# Shaping a minibinder for 5-formyltetrahydrofolate cyclo-ligase

The starting design is a 64-residue minibinder built around two helices, and its predicted structure leaves open how it sits on the target. That target is 5-formyltetrahydrofolate cyclo-ligase from Desulfovibrionaceae.

Target sequence: MDKEVIRQRLLKKRSEMPGPDVDFMSRKIVNALKELKQWEQADEVLLYWPIRNEVDVRPLLQSAWDSGKKLFMPCCRRNEPGVMDFGVVRAEKELLSGSFGIKEPCRIQCEFPDAVLPDIIVVPGVGFDRRGYRIGFGGGYYDRFLARPQKEGFLSVGVCYSFQLVEGFPVEPWDKAVQVVCTDKDMIWKS

Starting design: EKYFKNLKEAEKEYKKSKKKHKKLLKKLKKGELKTEKERAEYFDLEYKYYLIMFEYYQKKAKAQ

Modelled complex:
Amino acid sequence: MDKEVIRQRLLKKRSEMPGPDVDFMSRKIVNALKELKQWEQADEVLLYWPIRNEVDVRPLLQSAWDSGKKLFMPCCRRNEPGVMDFGVVRAEKELLSGSFGIKEPCRIQCEFPDAVLPDIIVVPGVGFDRRGYRIGFGGGYYDRFLARPQKEGFLSVGVCYSFQLVEGFPVEPWDKAVQVVCTDKDMIWKS
Amino acid sequence: EKYFKNLKEAEKEYKKSKKKHKKLLKKLKKGELKTEKERAEYFDLEYKYYLIMFEYYQKKAKAQ
């Protein structure tokens, strides 16, 4: 099935989710992530700010700050589509609201290091398959990050609602699978 | 934020953006977006299209 058809179908379904369903299913996902040994042991984490009914991982951001973990967050370059920097965010107040409610690290207040080597990354998507391949928006930002050399013990976790887990789709050579897909019903380790 | 006031406005913008996206996707698949700048502009429009689509379907669901 064409990725474009899958993307449109899943985005429509996500857009129709009631807020309580988003909250309930996101809590299940967050609780499962907090129980990972890799999360507990992580000193440096890369997380996103949810938009448009994405899995609400904001409790993980708070958990990271409360436990003293270094938190990296993505910031897209407006003049270079497809290019993503990562800022060190110490508190929610360091995030700026942009168009469409997108929050990103303040480029004045936050450090944007050249080397970003997290212990764990939590990756959103429109869909995932059981192999860990992601359907996102074009540009391939997370695929490019995942293709970089990572430190030993690095864990990549894709998060989505169980309805966003699909049977499969064609992948390109530049697509990178995450190691774990976590849904509100299952945690699927790539074998 | 400056989002759509009502379902009618959202539907109008969704249909407009869908048509524009479909045309550019066809060009991309044919390799007619030859420069990095042209491809970058396509991905920016694709992102905006999906944001508009999300807003339309969310409003439509709430209206029912």

The effect of each swap is inferred from a predicted complex, so structures and outcomes alike are computed, not measured. Each mutant is made from, and compared with, the best design so far, called the reference.

## E1Y/L51Y

What do two tyrosines do, one at the binder's N-terminus and one in helix 2? E1Y/L51Y leaves predicted stability about where it was. Neither design settles into a reliable placement, so there are no contacts to compare, and the starting design remains the reference.

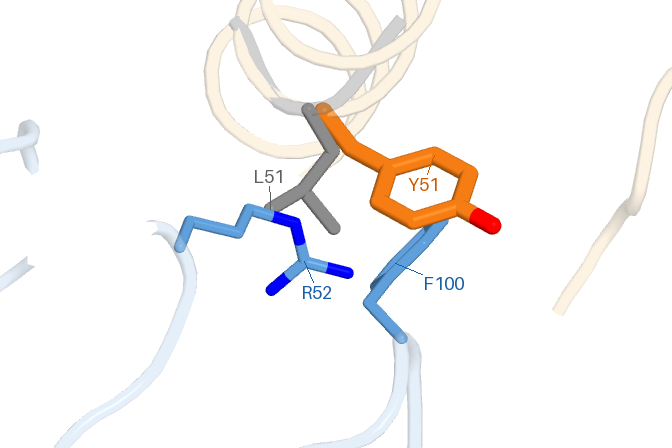
L51Y beside target R52 and F100, with the old side chain in gray, the new one in orange and target residues in blue. In every panel, a dashed line is a polar contact in that particular model; the text follows the consensus of the predictions, so the two can differ.

## F54M

Does it matter if a rigid ring in helix 2 becomes a flexible chain? F54M is predicted to stabilize the complex and becomes the reference. The binder now has a definite placement, with M54 against target L11, S15, R52 and F137. Methionine can presumably bend to fit a space that suits phenylalanine poorly.

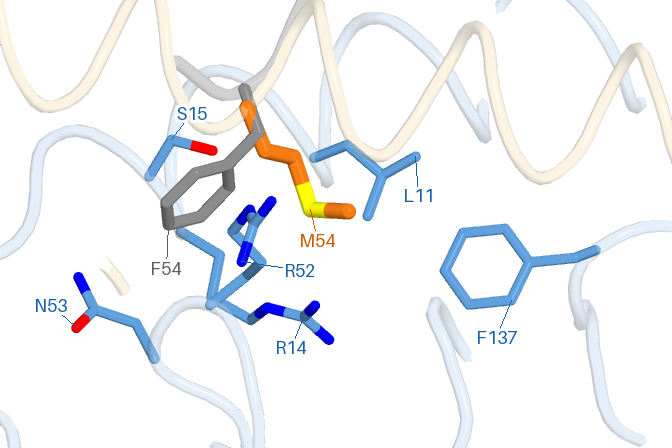
F54M among target L11, R14, S15, R52, N53 and F137.

## K29N

What happens when a lysine in helix 1 gives way to asparagine? The prediction for K29N is a less stable complex. Binder K29 forms a salt bridge with target D2, whereas the shorter, neutral asparagine finds no lasting partner. Contacts also shift along helix 2, but the lost charge pair is the likeliest cause.

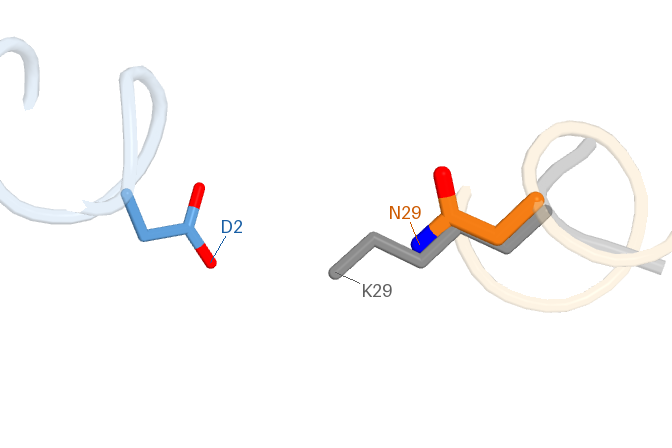
K29N next to target D2.

## Y3L

Can leucine stand in for tyrosine in the binder's N-terminal loop? Y3L makes little difference to predicted stability. Leucine keeps the tyrosine's contact with target F100 and also reaches R52, while binder M53 picks up target K12. The ring seems dispensable, but the added contacts bring no clear benefit, and Y3 stays.

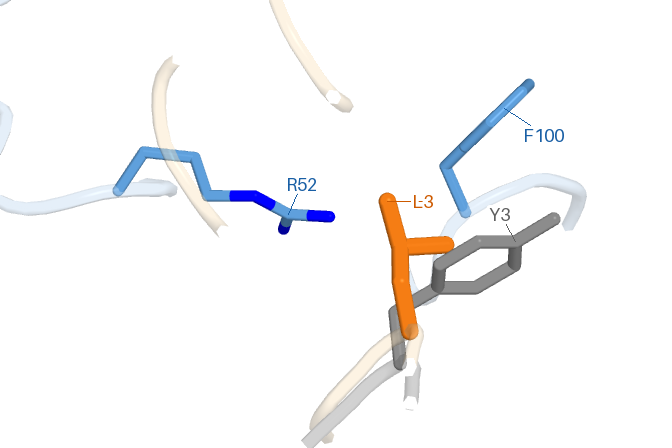
Y3L with target R52 and F100.

## Y57E

How does the far end of helix 2 respond to an acid in place of a ring? Y57E is predicted to destabilize the complex. Binder Y57 lies against target K12, and with glutamate the binder's placement becomes uncertain. Although glutamate could in principle pair with lysine, a broad ring along the lysine's hydrocarbon stem appears to be worth more.

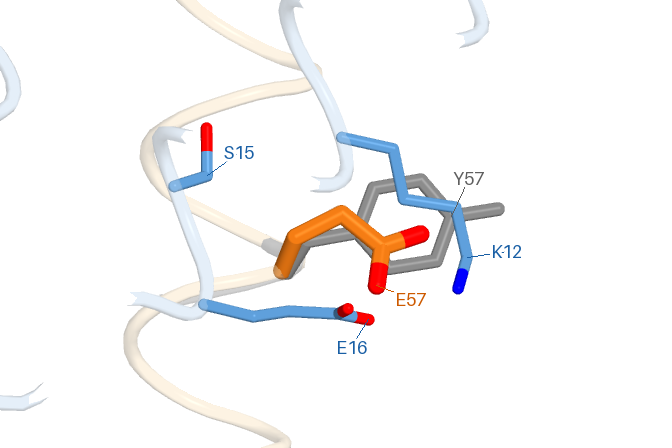
Y57E laid onto the earlier design's pose, near target K12, S15 and E16.

## L25F

What about a larger hydrophobic residue in helix 1? L25F lowers the predicted stability of the complex. Binder L25 touches target E4, but phenylalanine keeps no steady hold on the target, and binder K48 loses target F100 as well. The ring may be the wrong shape for the space that leucine occupies.

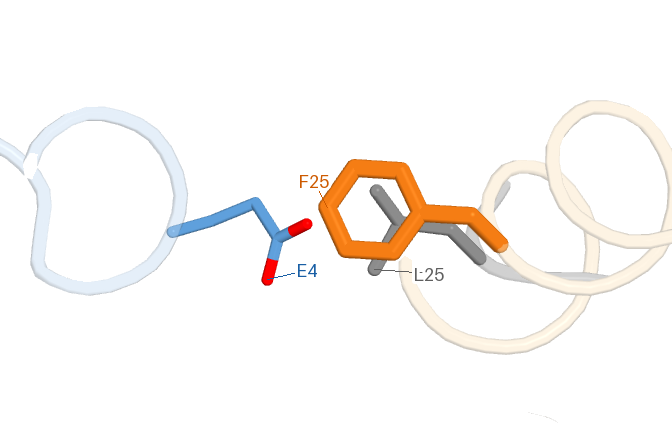
L25F beside target E4.

## Y50A/Y57T

What follows if two tyrosines in helix 2 shrink together? Y50A/Y57T is predicted to destabilize the complex. In the reference, Y50 hydrogen-bonds to target E4 and nestles among R7, Q8, L11 and F137, while binder Y57 meets target K12. The mutant cannot be placed reliably. Lost aromatic surface is a plausible reason, though the cost cannot be divided between the swaps.

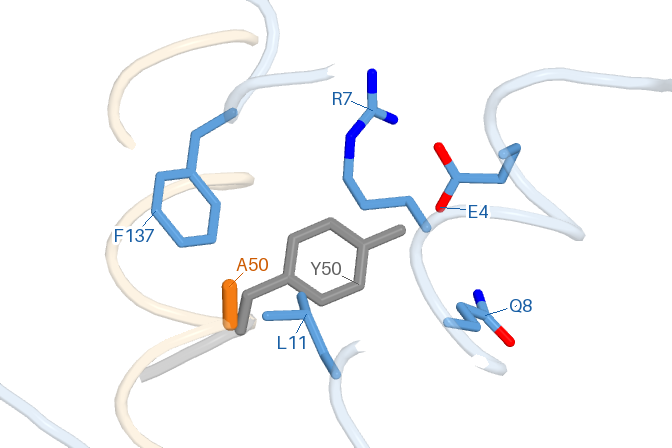
Y50A laid onto the earlier design's pose, with target E4, R7, Q8, L11 and F137.

## Y50W

And if position 50 grows instead? Y50W is predicted to destabilize the complex severely. The tyrosine's well-defined seat between the target's first helix and F137 gives way to an uncertain pose. Tryptophan is bulkier and lacks the hydroxyl that can bond to target E4, so this site probably needs more than just an aromatic ring.

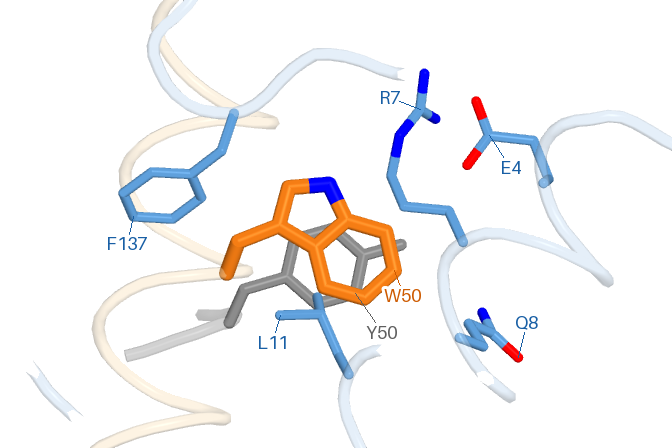
Y50W among target E4, R7, Q8, L11 and F137.

## K48M

Does the charge at position 48 in helix 2 matter? With K48M, predicted stability is essentially unchanged. Lysine and methionine both lean on target F100, which suggests that the contact relies on the long chain more than on its charged tip. The reference keeps K48.

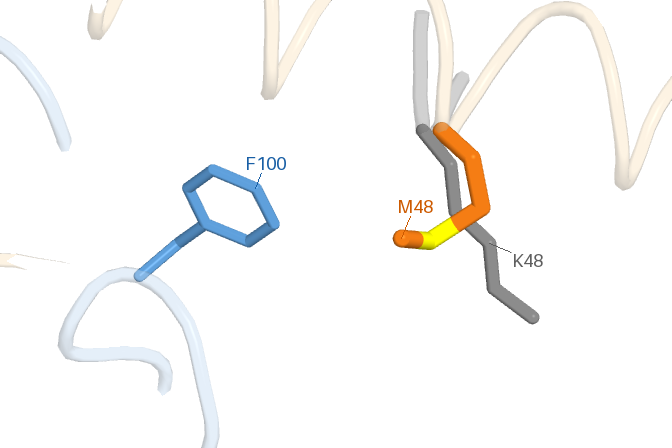
K48M next to target F100.

## F43H

What does a more polar ring do early in helix 2? F43H is predicted to be roughly neutral and is not carried forward. Binder F43 rests against target G138 and G139, while histidine retains only G139. This edge of the interface appears tolerant.

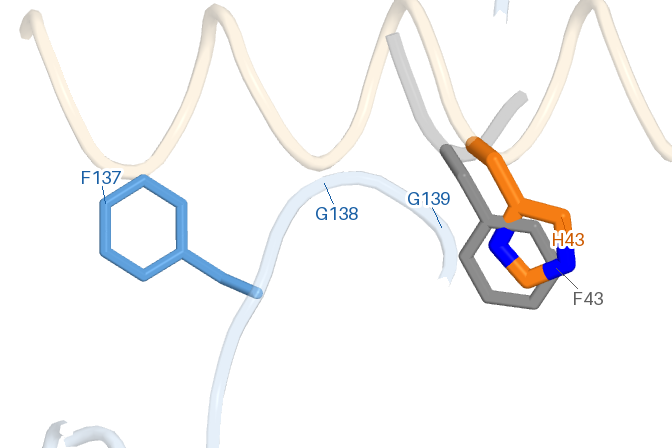
F43H near target F137, G138 and G139.

## L51M

How much changes when a leucine in the middle of helix 2 becomes methionine? L51M is predicted to stabilize the complex greatly, and it joins F54M in the reference. Binder L51 touches target F100 and I102 and makes a backbone hydrogen bond to R52. Methionine keeps all of this and also fits against target I51, R52 and F137.

Nearby, binder E46 gains contact with target F137, binder Y47 with target F100, and binder Y49 with target Q8. The longer, unbranched chain probably reaches further into this largely hydrophobic patch and lets the helix seat more closely.

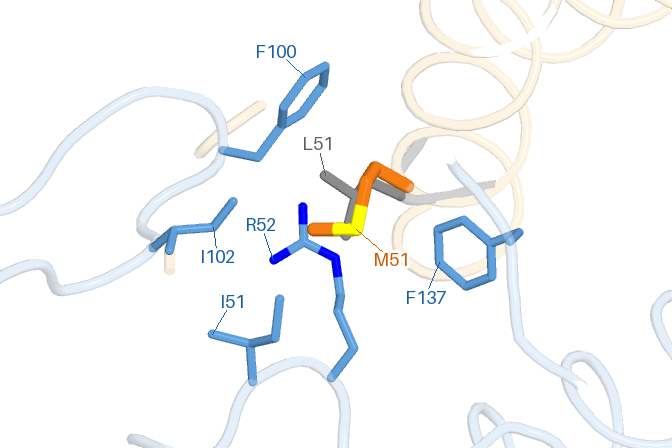
L51M among target I51, R52, F100, I102 and F137.

## Y57A

What happens when position 57 is trimmed to a methyl group? A large predicted destabilization follows from Y57A. The tyrosine's contact with target K12 goes, and the binder no longer has a dependable placement. Since alanine adds no charge, the missing ring is the simplest explanation for both this mutant and Y57E.

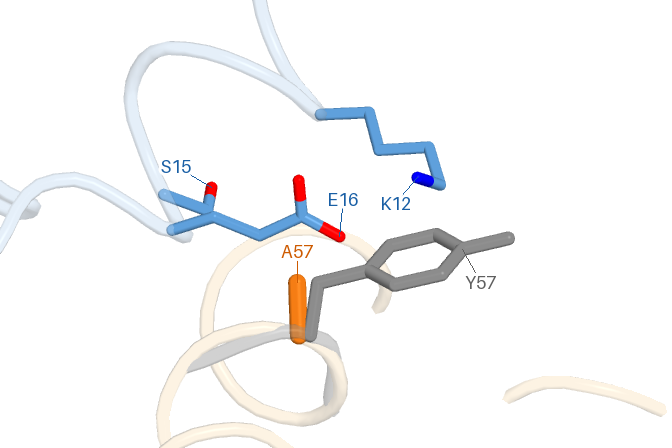
Y57A laid onto the earlier design's pose, near target K12, S15 and E16.

## E46Y/M54W

How does helix 2 take two new aromatic residues? E46Y/M54W is predicted to destabilize the complex sharply. Binder E46 forms a salt bridge with target R7, touches F137 and bonds to the G138 backbone, though it lies near the like-charged E4. Binder M54 sits among target L11, R52 and F137. The mutant has no clear pose, perhaps through crowding, and neither swap can be blamed alone.

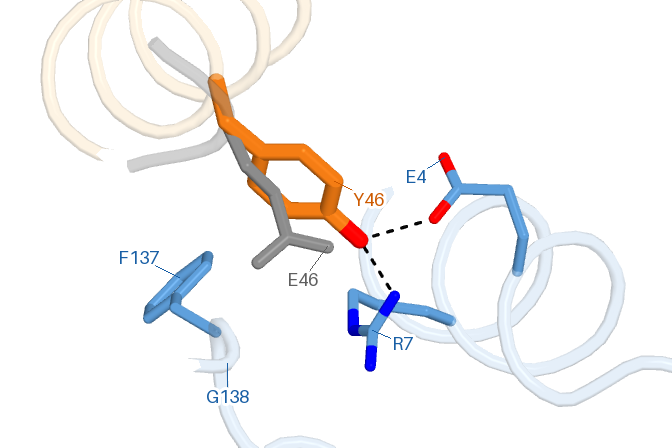
E46Y with target E4, R7, F137 and G138.

## M54Q

Can a polar chain of similar length replace methionine 54? Predicted stability holds about level with M54Q. Glutamine stays against target L11 and R52, gives up F137 and adds a hydrogen bond to R14. The polar gain may offset the hydrophobic loss, and M54 remains in the reference.

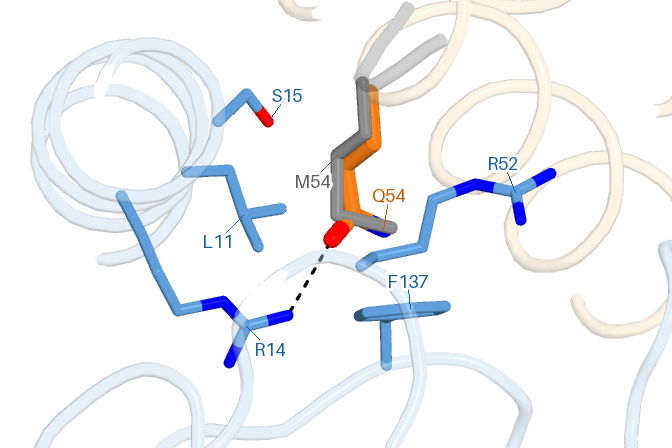
M54Q among target L11, R14, S15, R52 and F137.

## E46R/Y47F

What comes of reversing a charge in helix 2 while removing its neighbor's hydroxyl? E46R/Y47F is predicted to stabilize the complex, and both swaps enter the reference. Where glutamate pairs with target R7 and sits near the like-charged E4, arginine pairs with E4 and sits near the like-charged R7. It keeps the contact with target F137 and the bond to the G138 backbone, and adds a hydrogen bond to the F137 backbone.

Binder F47 meets target F100, I102 and F137 just as tyrosine does. Elsewhere, binder Y42 gains a hydrogen bond to target E4, and binder F43 leaves target G138 and G139. The contacts change most around position 46, but no mutant separates the two swaps.

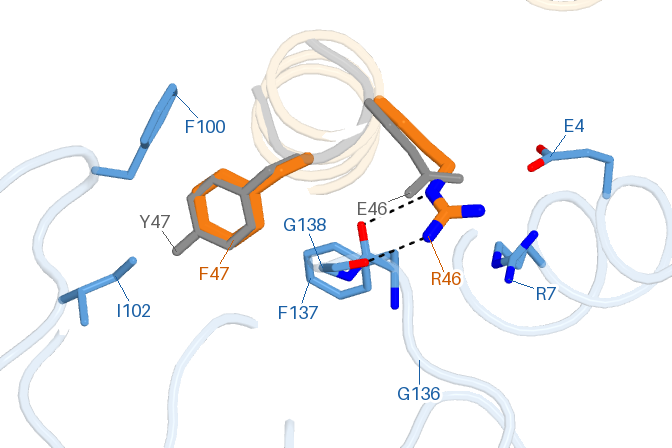
E46R/Y47F with target E4, R7, F100, I102, G136, F137 and G138.

## K48L

Does leucine behave like methionine at position 48? K48L is predicted to destabilize the complex. Leucine touches target F100 as lysine does, and binder M54 gains target S15. However, binder Y50 and Q58 lose their hydrogen bonds to target Q8 and N53, respectively, and binder M51 loses target I102. A branched chain may nudge the helix out of position, although K48M was tested in an earlier reference.

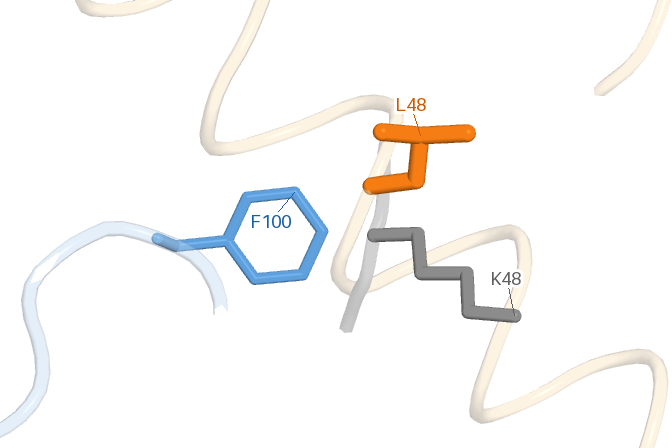
K48L beside target F100.

## M54D

What does a short, acidic side chain do at position 54? M54D yields a complex predicted to be less stable. Aspartate retains methionine's contacts with target L11, R52 and F137 and adds salt bridges to R14 and R52. Further along the helix some new contacts appear, but binder Y42 loses its bond to target E4, and binder R46 lets go of target F137. The cost of partly burying a charge, together with this shift, may outweigh the salt bridges.

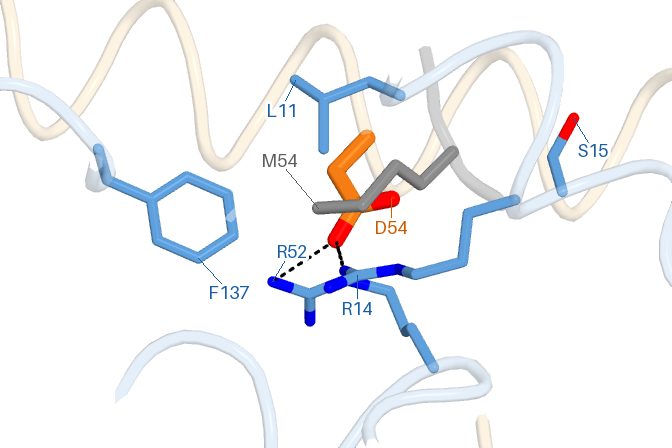
M54D among target L11, R14, S15, R52 and F137.

## The resulting design and what the target wants

The best design is F54M/L51M/E46R/Y47F. Its interface is modelled with confidence, and its complex is predicted to be far more stable than that of the starting design.

Final design: EKYFKNLKEAEKEYKKSKKKHKKLLKKLKKGELKTEKERAEYFDLRFKYYMIMMEYYQKKAKAQ

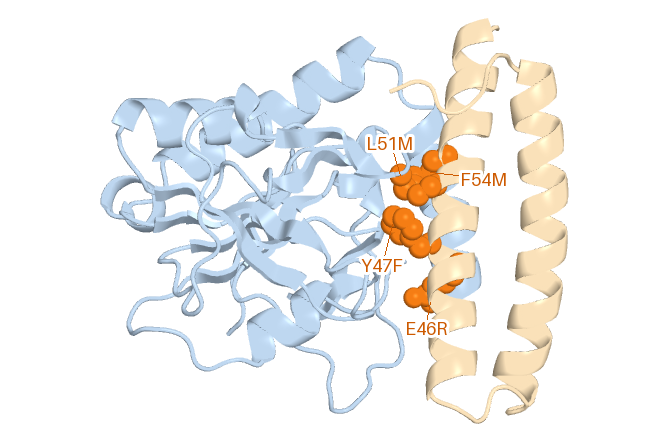
The whole final complex, with the target in pale blue, the binder in pale orange and the side chains that differ from the start as orange spheres.

The predictions favor an interface carried by the binder's helix 2. At its center, they favor methionine at 51 and an aromatic ring at 47 against target F100, I102 and F137. Position 54 does best with a flexible, uncharged chain, either methionine or glutamine, beside target L11 and R52. Tyrosine is preferred at 50 and 57, along the target's first helix.

Around this core, the favored binder has R46, in combination with F47, reaching target E4 and the backbone of F137 and G138. It keeps an unbranched chain at 48, while helix 1 offers L25 to target E4 and K29 to target D2. Binder positions 3 and 43 tolerate the swaps tried.

The predictions argue against removing the ring at 57, enlarging 50 or 25, replacing K29 with asparagine, placing leucine at 48, or putting aspartate or a bulky ring at 54. Extra contacts, even salt bridges, are not enough on their own, and they seem to help only when the core of the interface stays seated.